Tuning a minibinder against 5-hydroxyisourate hydrolase

The starting design is a 63-residue minibinder that lays its first strand alongside a strand of 5-hydroxyisourate hydrolase and rests its first helix on the adjoining surface.

Target: MAGITTHVLDLANGRPMAGVRIELFDLGTTPPTLLAQALSNADGRTDEPMLAAQAARPGDFELRFAVGEHFKDSNALAEVVPVRFTVFDPTQHYHVPLLCSPWCFSTYRGS

Starting binder: GIEEVKILKRILEIISNEYKKGKEVPRFYLLMKYKGKIIEVDLYNPSLEEVKEVLEEVIKEVQ

The predicted pose of the binder on its target:
Amino acid sequence: MAGITTHVLDLANGRPMAGVRIELFDLGTTPPTLLAQALSNADGRTDEPMLAAQAARPGDFELRFAVGEHFKDSNALAEVVPVRFTVFDPTQHYHVPLLCSPWCFSTYRGS
Amino acid sequence: GIEEVKILKRILEIISNEYKKGKEVPRFYLLMKYKGKIIEVDLYNPSLEEVKEVLEEVIKEVQ
Repeated sequence: MAGITTHVLDLANGRPMAGVRIELFDLGTTPPTLLAQALSNADGRTDEPMLAAQAARPGDFELRFAVGEHFKDSNALAEVVPVRFTVFDPTQHYHVPLLCSPWCFSTYRGS
Repeated sequence: GIEEVKILKRILEIISNEYKKGKEVPRFYLLMKYKGKIIEVDLYNPSLEEVKEVLEEVIKEVQ
């Protein structure tokens, strides 16, 4: 199903990361347009897609993960982790997870 | 160190499972802070073998 979804995983223990503030921005405007905001749930996911299938469209988007609230490590990379990606074919599903720790993050665009 | 290696092996396990499920992995991105340096990996349309090779190289750098 078209749309944008995400998943937040804690790399230190391999578990879902709940309570993370997540925002989705459309980078096609200046300043970027906020399209959605959510908190990750107990499974590290959002209860609704970050972008619903009926709103799917091509463009440059950015998910912002406020992970700093969950790490009290002074060596943390960032308070907010931005993940930018391009939607070329809006009929495809864009699942964009974040794998994170205070000093490391990783992502991939699965389908 | 031991902590960095553990995290990198966990990333490899997670991404390997995506390939095993037959899912497409159009991008693999990693950013890691280690001893004041930034290690960055950005691969487009990688095979699992390419991801493994790159992650093993990063593991050698931090172990």

Binder Tyr29, Leu31 and Lys33 form backbone hydrogen bonds with target Thr107, Phe105 and Trp103, respectively. From the helix, Ile7, Ile11, Ile14 and Ile15 cover a largely hydrophobic target patch that includes Leu11, Leu99, Trp103 and Tyr108. All structures and outcomes here come from computation, not measurement.

Binder Phe28, on the strand, only grazes target Ser106, Thr107 and Tyr108. Does F28W compromise recognition of the target?

Prediction: No, recognition improves. Trp28 hydrogen-bonds to target Ser106, probably helping because its indole offers a donor that phenylalanine lacks. Although binder Tyr29 and Leu31 lose their packing against target Phe105, this mutant becomes the current lead.

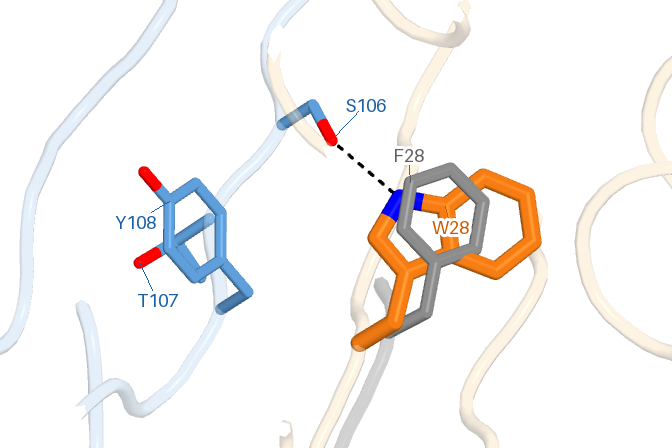
F28W beside target Ser106, Thr107 and Tyr108, with the old side chain gray, the new one orange and target residues blue. In every panel, a dashed line is a polar contact in that particular model; a bond that most other predictions lack is treated as absent in the text.

Binder Ile7, on the helix, sits against target Leu11, Trp103 and Cys104. Would I7V bind less well than the current lead?

Prediction: No, about as well. Valine reaches the same residues, so the extra carbon seems dispensable. The lead is unchanged.

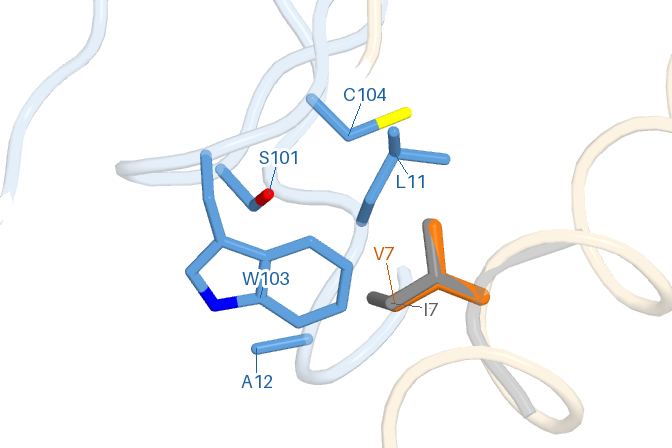
I7V with target Leu11, Trp103 and Cys104.

Binder Pro26, early in the strand, leans on target Arg109. Does P26F bind better or worse than the current lead?

Prediction: Neither, it is about the same, and the lead stays. Phe26 pairs its backbone with target Arg109 and extends its packing to Gly110 and Ser111, while binder Glu24 bonds to Ser111. Binder Ile14 loses target Tyr108, perhaps offsetting these gains.

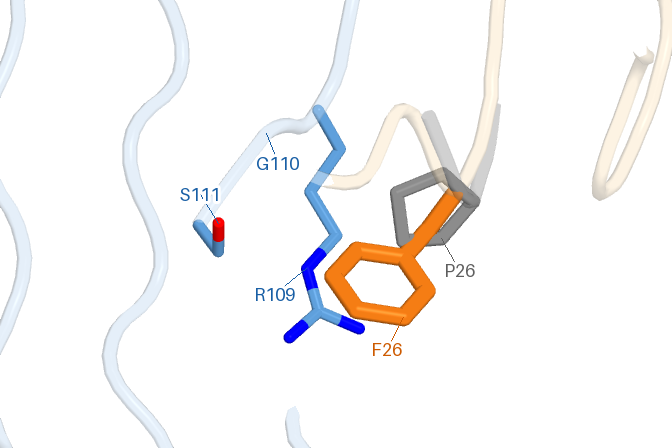
P26F with target Arg109, Gly110 and Ser111.

I7V+E24R+P26F combines the previous two substitutions with one at binder Glu24, a loop residue brushing target Arg109 through Ser111. Is it a stronger binder, a weaker binder, or no change?

Prediction: A stronger binder, and the new lead. Val7 keeps its neighbors, Phe26 pairs with target Arg109, binder Ile14 again loses Tyr108, and Arg24 remains peripheral. Since I7V and P26F are each neutral alone, either E24R or the combination may be responsible; the contacts do not say which.

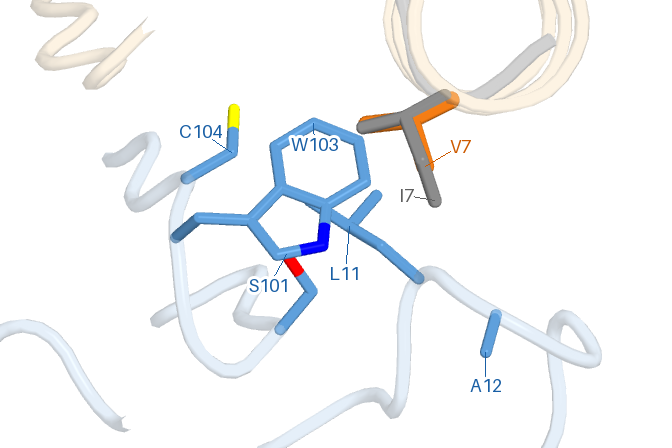
I7V from the combined mutant, with target Leu11, Trp103 and Cys104.

Binder Glu4, on the helix, touches target Trp103; on the strand, Met32 touches Trp103 and Cys104, and Lys33 touches Leu77. Does E4I+M32S+K33Q compromise recognition?

Prediction: Yes, recognition is compromised. Ile4 and Gln33 keep the same partners, while Ser32 trades packing against target Trp103 for a hydrogen bond to its backbone. Losing methionine's nonpolar cover may be the cost, though no substitution is isolated.

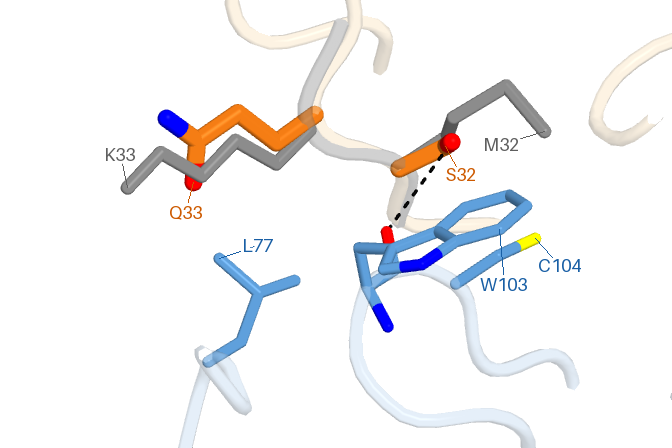
M32S+K33Q with target Leu77, Trp103 and Cys104.

On the binder helix, Arg10 bonds to target Leu11's backbone and Glu4 meets Trp103; the strand's Leu30 skims target Cys104 through Ser106. Would E4Q+R10Y+L30Y bind less well than the current lead?

Prediction: Yes, far less well. Gln4 stays on target Trp103, Tyr10 bonds to Gly14's backbone instead, and Tyr30 presses on Cys104 and Ser106. Binder Val7 loses Cys104, which suggests crowding by Tyr30, but the other substitutions may contribute.

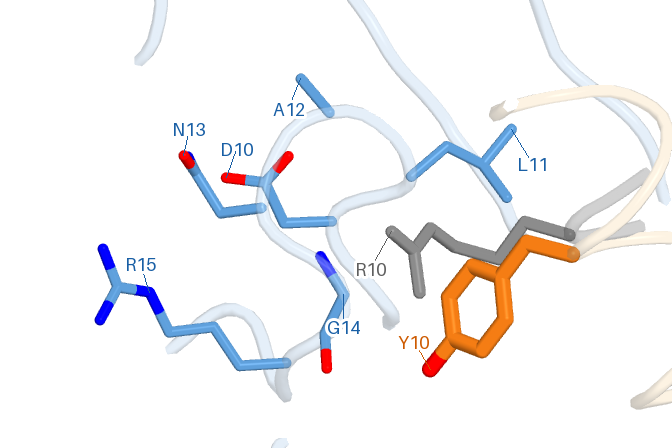
R10Y with target Leu11, Asn13 and Gly14.

Binder Val7 contacts target Leu11, Trp103 and Cys104, Ile14 covers target Leu9 and Leu99, and Leu30 lies near Cys104. Does V7L+I14E+L30R bind better or worse?

Prediction: Much worse. The mutant cannot be placed reliably, so its contacts are unknown. Bringing charged side chains onto a largely nonpolar surface is a plausible cause.

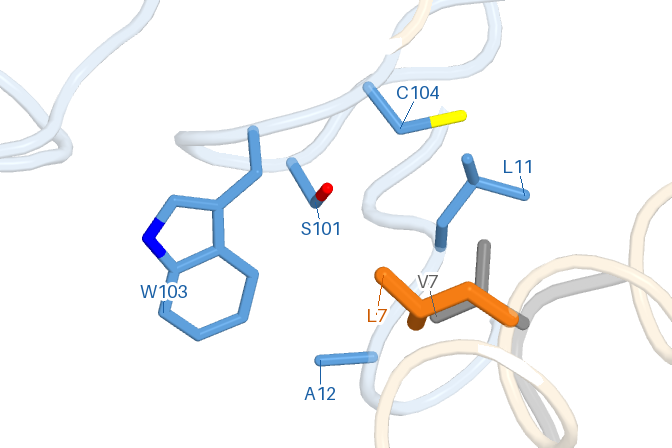
V7L with target Leu11, Trp103 and Cys104.

Binder Glu4 rests on target Trp103, while Glu13 on the helix and Asp42 on the second strand make no lasting target contact. Is E4D+E13S+D42E stronger, weaker or unchanged?

Prediction: Stronger, and it becomes the lead. Asp4 hydrogen-bonds to target Trp103, and binder Glu3 settles against that residue. Binder Arg24 gains a backbone bond to target Ser111, while Arg27 loses its bond to target Arg84. The shorter aspartate may position its carboxylate better, although the distant substitutions could also matter.

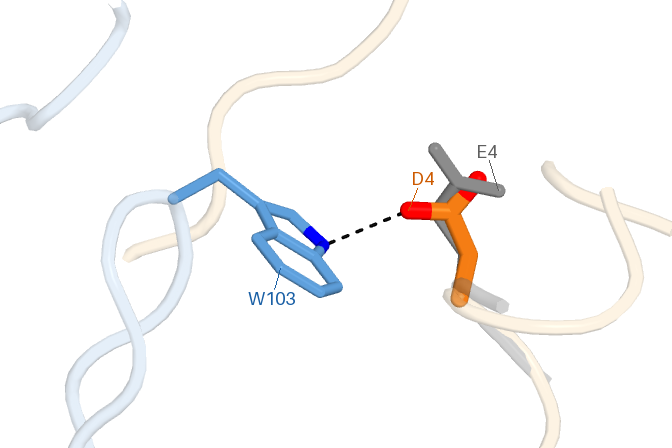
E4D with target Trp103.

Binder Trp28 now both bonds to target Ser106 and lies against Tyr108. Does W28Q compromise recognition?

Prediction: Yes, severely. Gln28 keeps the hydrogen bond but loses the packing. As tryptophan also outperforms phenylalanine, this site appears to favor a large ring and a hydrogen-bond donor together.

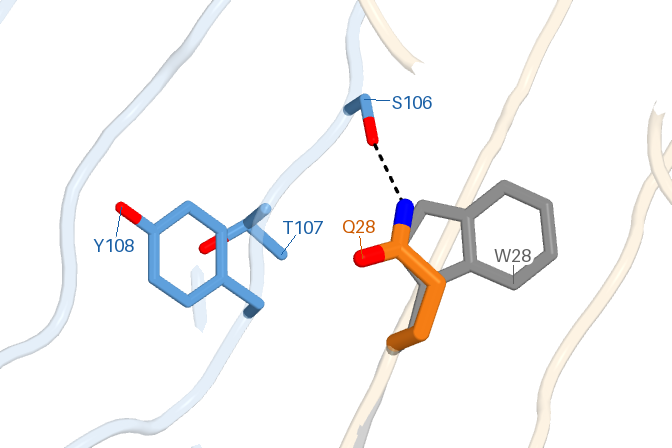
W28Q with target Ser106, Thr107 and Tyr108.

Binder Ile14 covers target Leu9 and Leu99, Phe26 spans Arg109 through Ser111, and Leu31 pairs with Phe105's backbone. Would I14L+F26L+L31E bind less well than the current lead?

Prediction: Yes, less well. Leu14 keeps its partners, Leu26 loses target Gly110 and Ser111, and Glu31 lies against target Leu77 and Phe105. Reduced packing or a charge among hydrophobic neighbors could explain the drop.

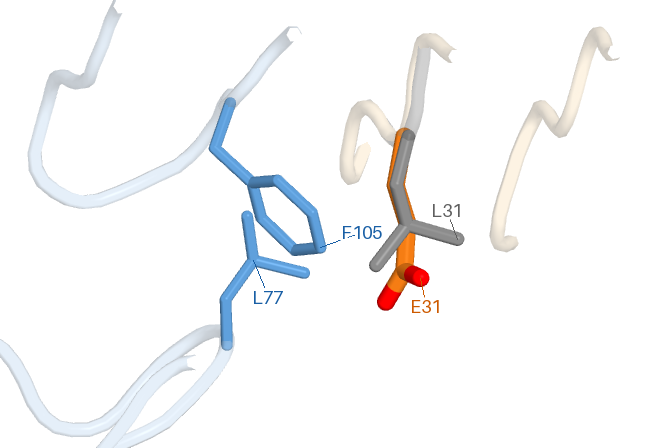
L31E with target Leu77 and Phe105.

Binder Glu3 touches target Trp103, Leu31 pairs with Phe105, and Lys33 reaches Leu77. Does E3M+L31W+K33W bind better or worse?

Prediction: Neither, so the lead stands. Met3 stays on target Trp103, both new tryptophans meet Leu77, and Trp31 also covers Phe105. The backbone bonds persist and may matter more here than side-chain bulk.

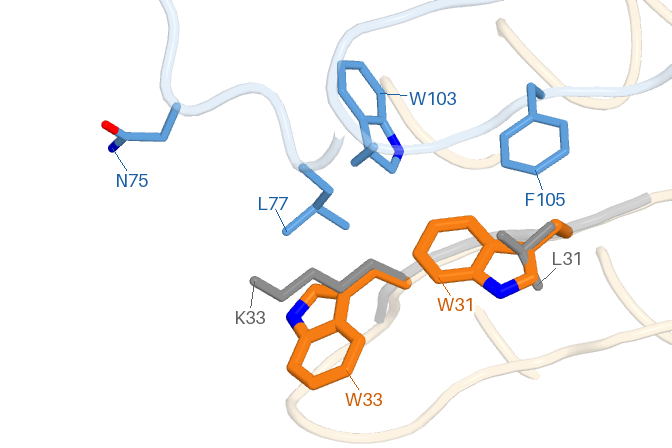
L31W+K33W with target Leu77, Trp103 and Phe105.

Binder Phe26 lies along the target's terminal Arg109, Gly110 and Ser111. Where does F26Y belong: stronger binder, weaker binder, or no change?

Prediction: No change, and Phe26 is retained. Tyr26 keeps the backbone bond and packing, except against target Ser111. Its hydroxyl apparently adds nothing useful.

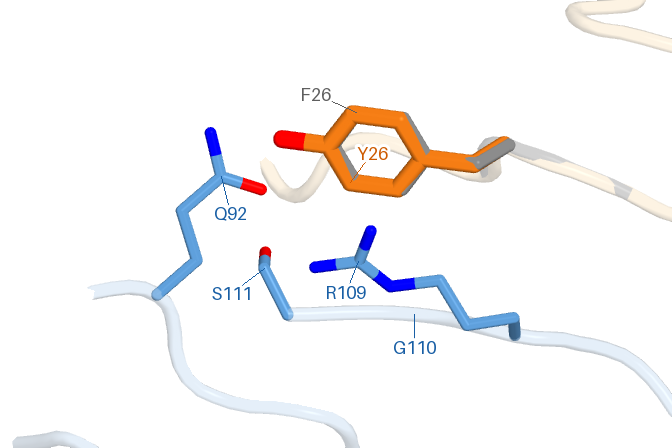
F26Y with target Gln92, Arg109, Gly110 and Ser111.

Binder Leu30 makes only glancing contact with target Cys104, Phe105 and Ser106. Does L30F compromise recognition?

Prediction: Yes, recognition suffers. Phe30 presses against target Cys104, while binder Arg24 loses its backbone bond to Ser111. The rigid ring may fit this space less well than leucine and shift the strand.

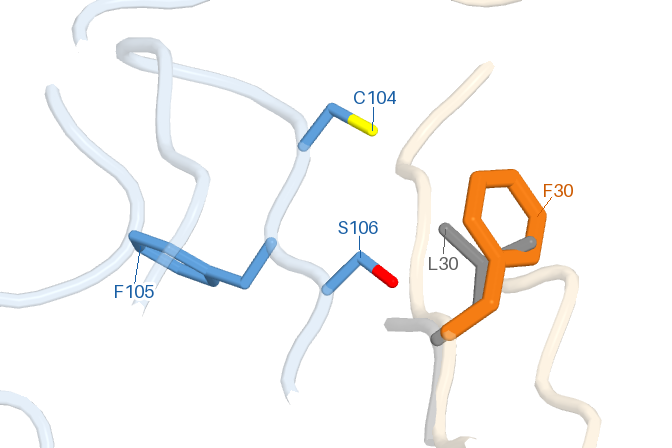
L30F with target Cys104, Phe105 and Ser106.

Binder Glu3 meets target Trp103, Ile15 meets Tyr108, and Tyr29 covers Thr107 while its backbone bonds to Ser106 and Thr107. Would E3M+I15Y+Y29T bind less well than the current lead?

Prediction: Yes, far less well. No dependable bound arrangement emerges, so contacts cannot explain it. E3M appears earlier in a neutral mutant, casting tentative suspicion on added bulk at binder position 15 or the lost ring at 29.

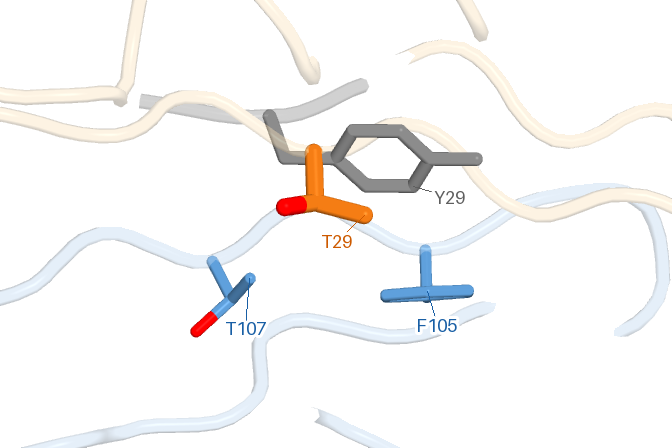
Y29T with target Phe105 and Thr107.

Binder Phe26 spans the target's last residues, Leu30 skims Cys104 through Ser106, and Met32 covers Trp103 and Cys104. Does F26L+L30A+M32I bind better or worse?

Prediction: Worse; binding drops sharply. Leu26 loses target Gly110, Ala30 meets Ser106, and Ile32 keeps its partners. Helix contacts also rearrange, with binder Asp4 losing its bond to target Trp103. Alanine may leave a gap that lets the helix shift, though its effect is not isolated.

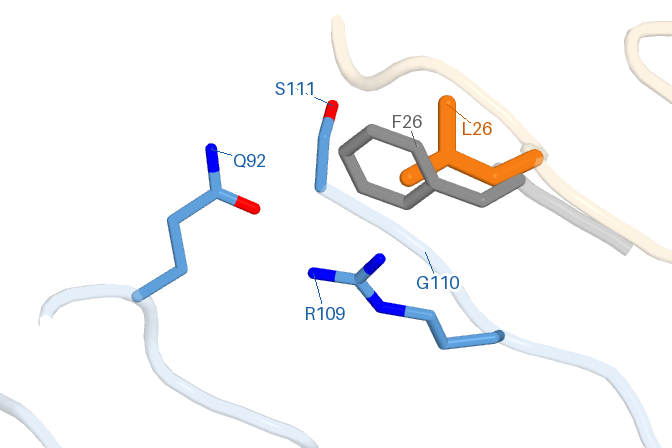
F26L with target Arg109, Gly110 and Ser111.

Binder Phe26, Tyr29 and Lys33 rest against target Arg109 through Ser111, Thr107 and Leu77, respectively. Is F26D+Y29Q+K33Q stronger, weaker or unchanged?

Prediction: Weaker. The backbone bonds survive and Asp26 forms a salt bridge with target Arg109, but its packing on Gly110 and Ser111 is gone. The charge pair probably cannot repay the loss of the aromatic rings.

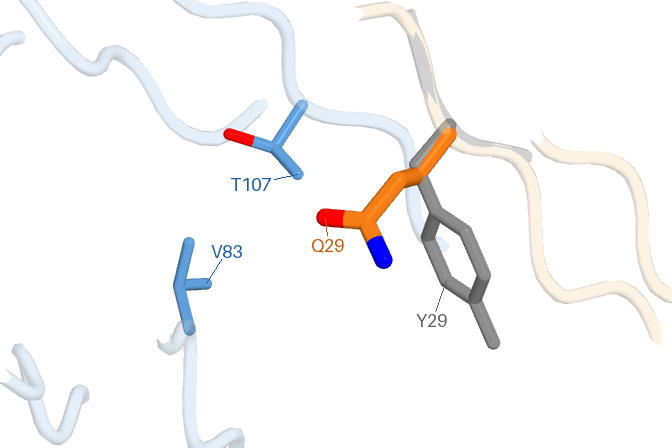
Y29Q with target Val83 and Thr107.

Binder Arg10 bonds to target Leu11's backbone and touches Gly14; in the binder loop, Lys23 brushes target Ser111 and Val25 brushes Tyr108 and Arg109. Does R10I+K23R+V25Y compromise recognition?

Prediction: Yes, severely, and the mutant's placement is too uncertain to assign contacts. Isoleucine cannot supply arginine's side-chain hydrogen bond, a possible cause, but the loop substitutions may share the blame.

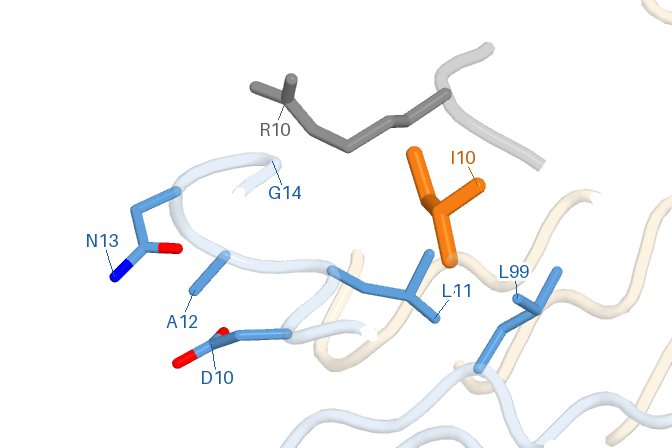
R10I laid onto the earlier design's pose, with target Leu11, Gly14 and Leu99.

The best design overall carries E4D+I7V+E13S+E24R+P26F+F28W+D42E. It is predicted to bind far better than the start, with a confidently modelled interface.

Final binder: GIEDVKVLKRILSIISNEYKKGKRVFRWYLLMKYKGKIIEVELYNPSLEEVKEVLEEVIKEVQ

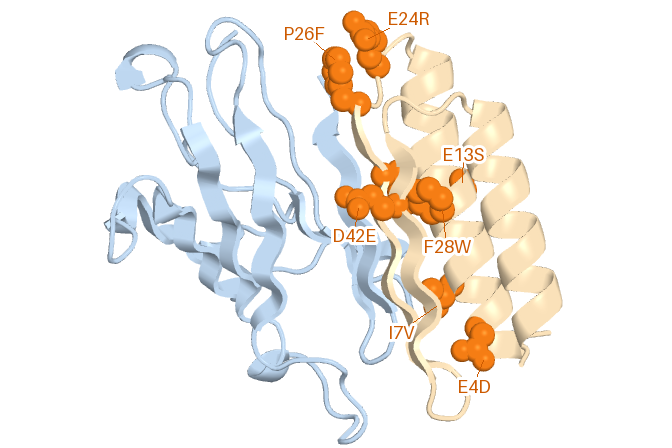
The final complex, with the target pale blue, the binder pale orange and side chains that differ from the start as orange spheres.

The predictions favor a binder strand whose backbone pairs along target Trp103 through Arg109. The clearest side-chain preferences are tryptophan at binder position 28, serving both target Ser106 and Tyr108, and leucine at 30. Combined mutants suggest, less firmly, keeping aromatic rings at 26 and 29 and methionine at 32.

On the binder helix, the favored design places aliphatic residues at 7, 11, 14 and 15 over the hydrophobic patch, with Asp4 bonding to target Trp103 and Arg10 to target Leu11's backbone. The predictions argue against removing the ring at binder position 28 or adding one at 30 and, more tentatively, against shrinking 30 or placing charges at 14, 30 or 31. Extra bulk at 31 and 33 brings no predicted gain in the combination tried.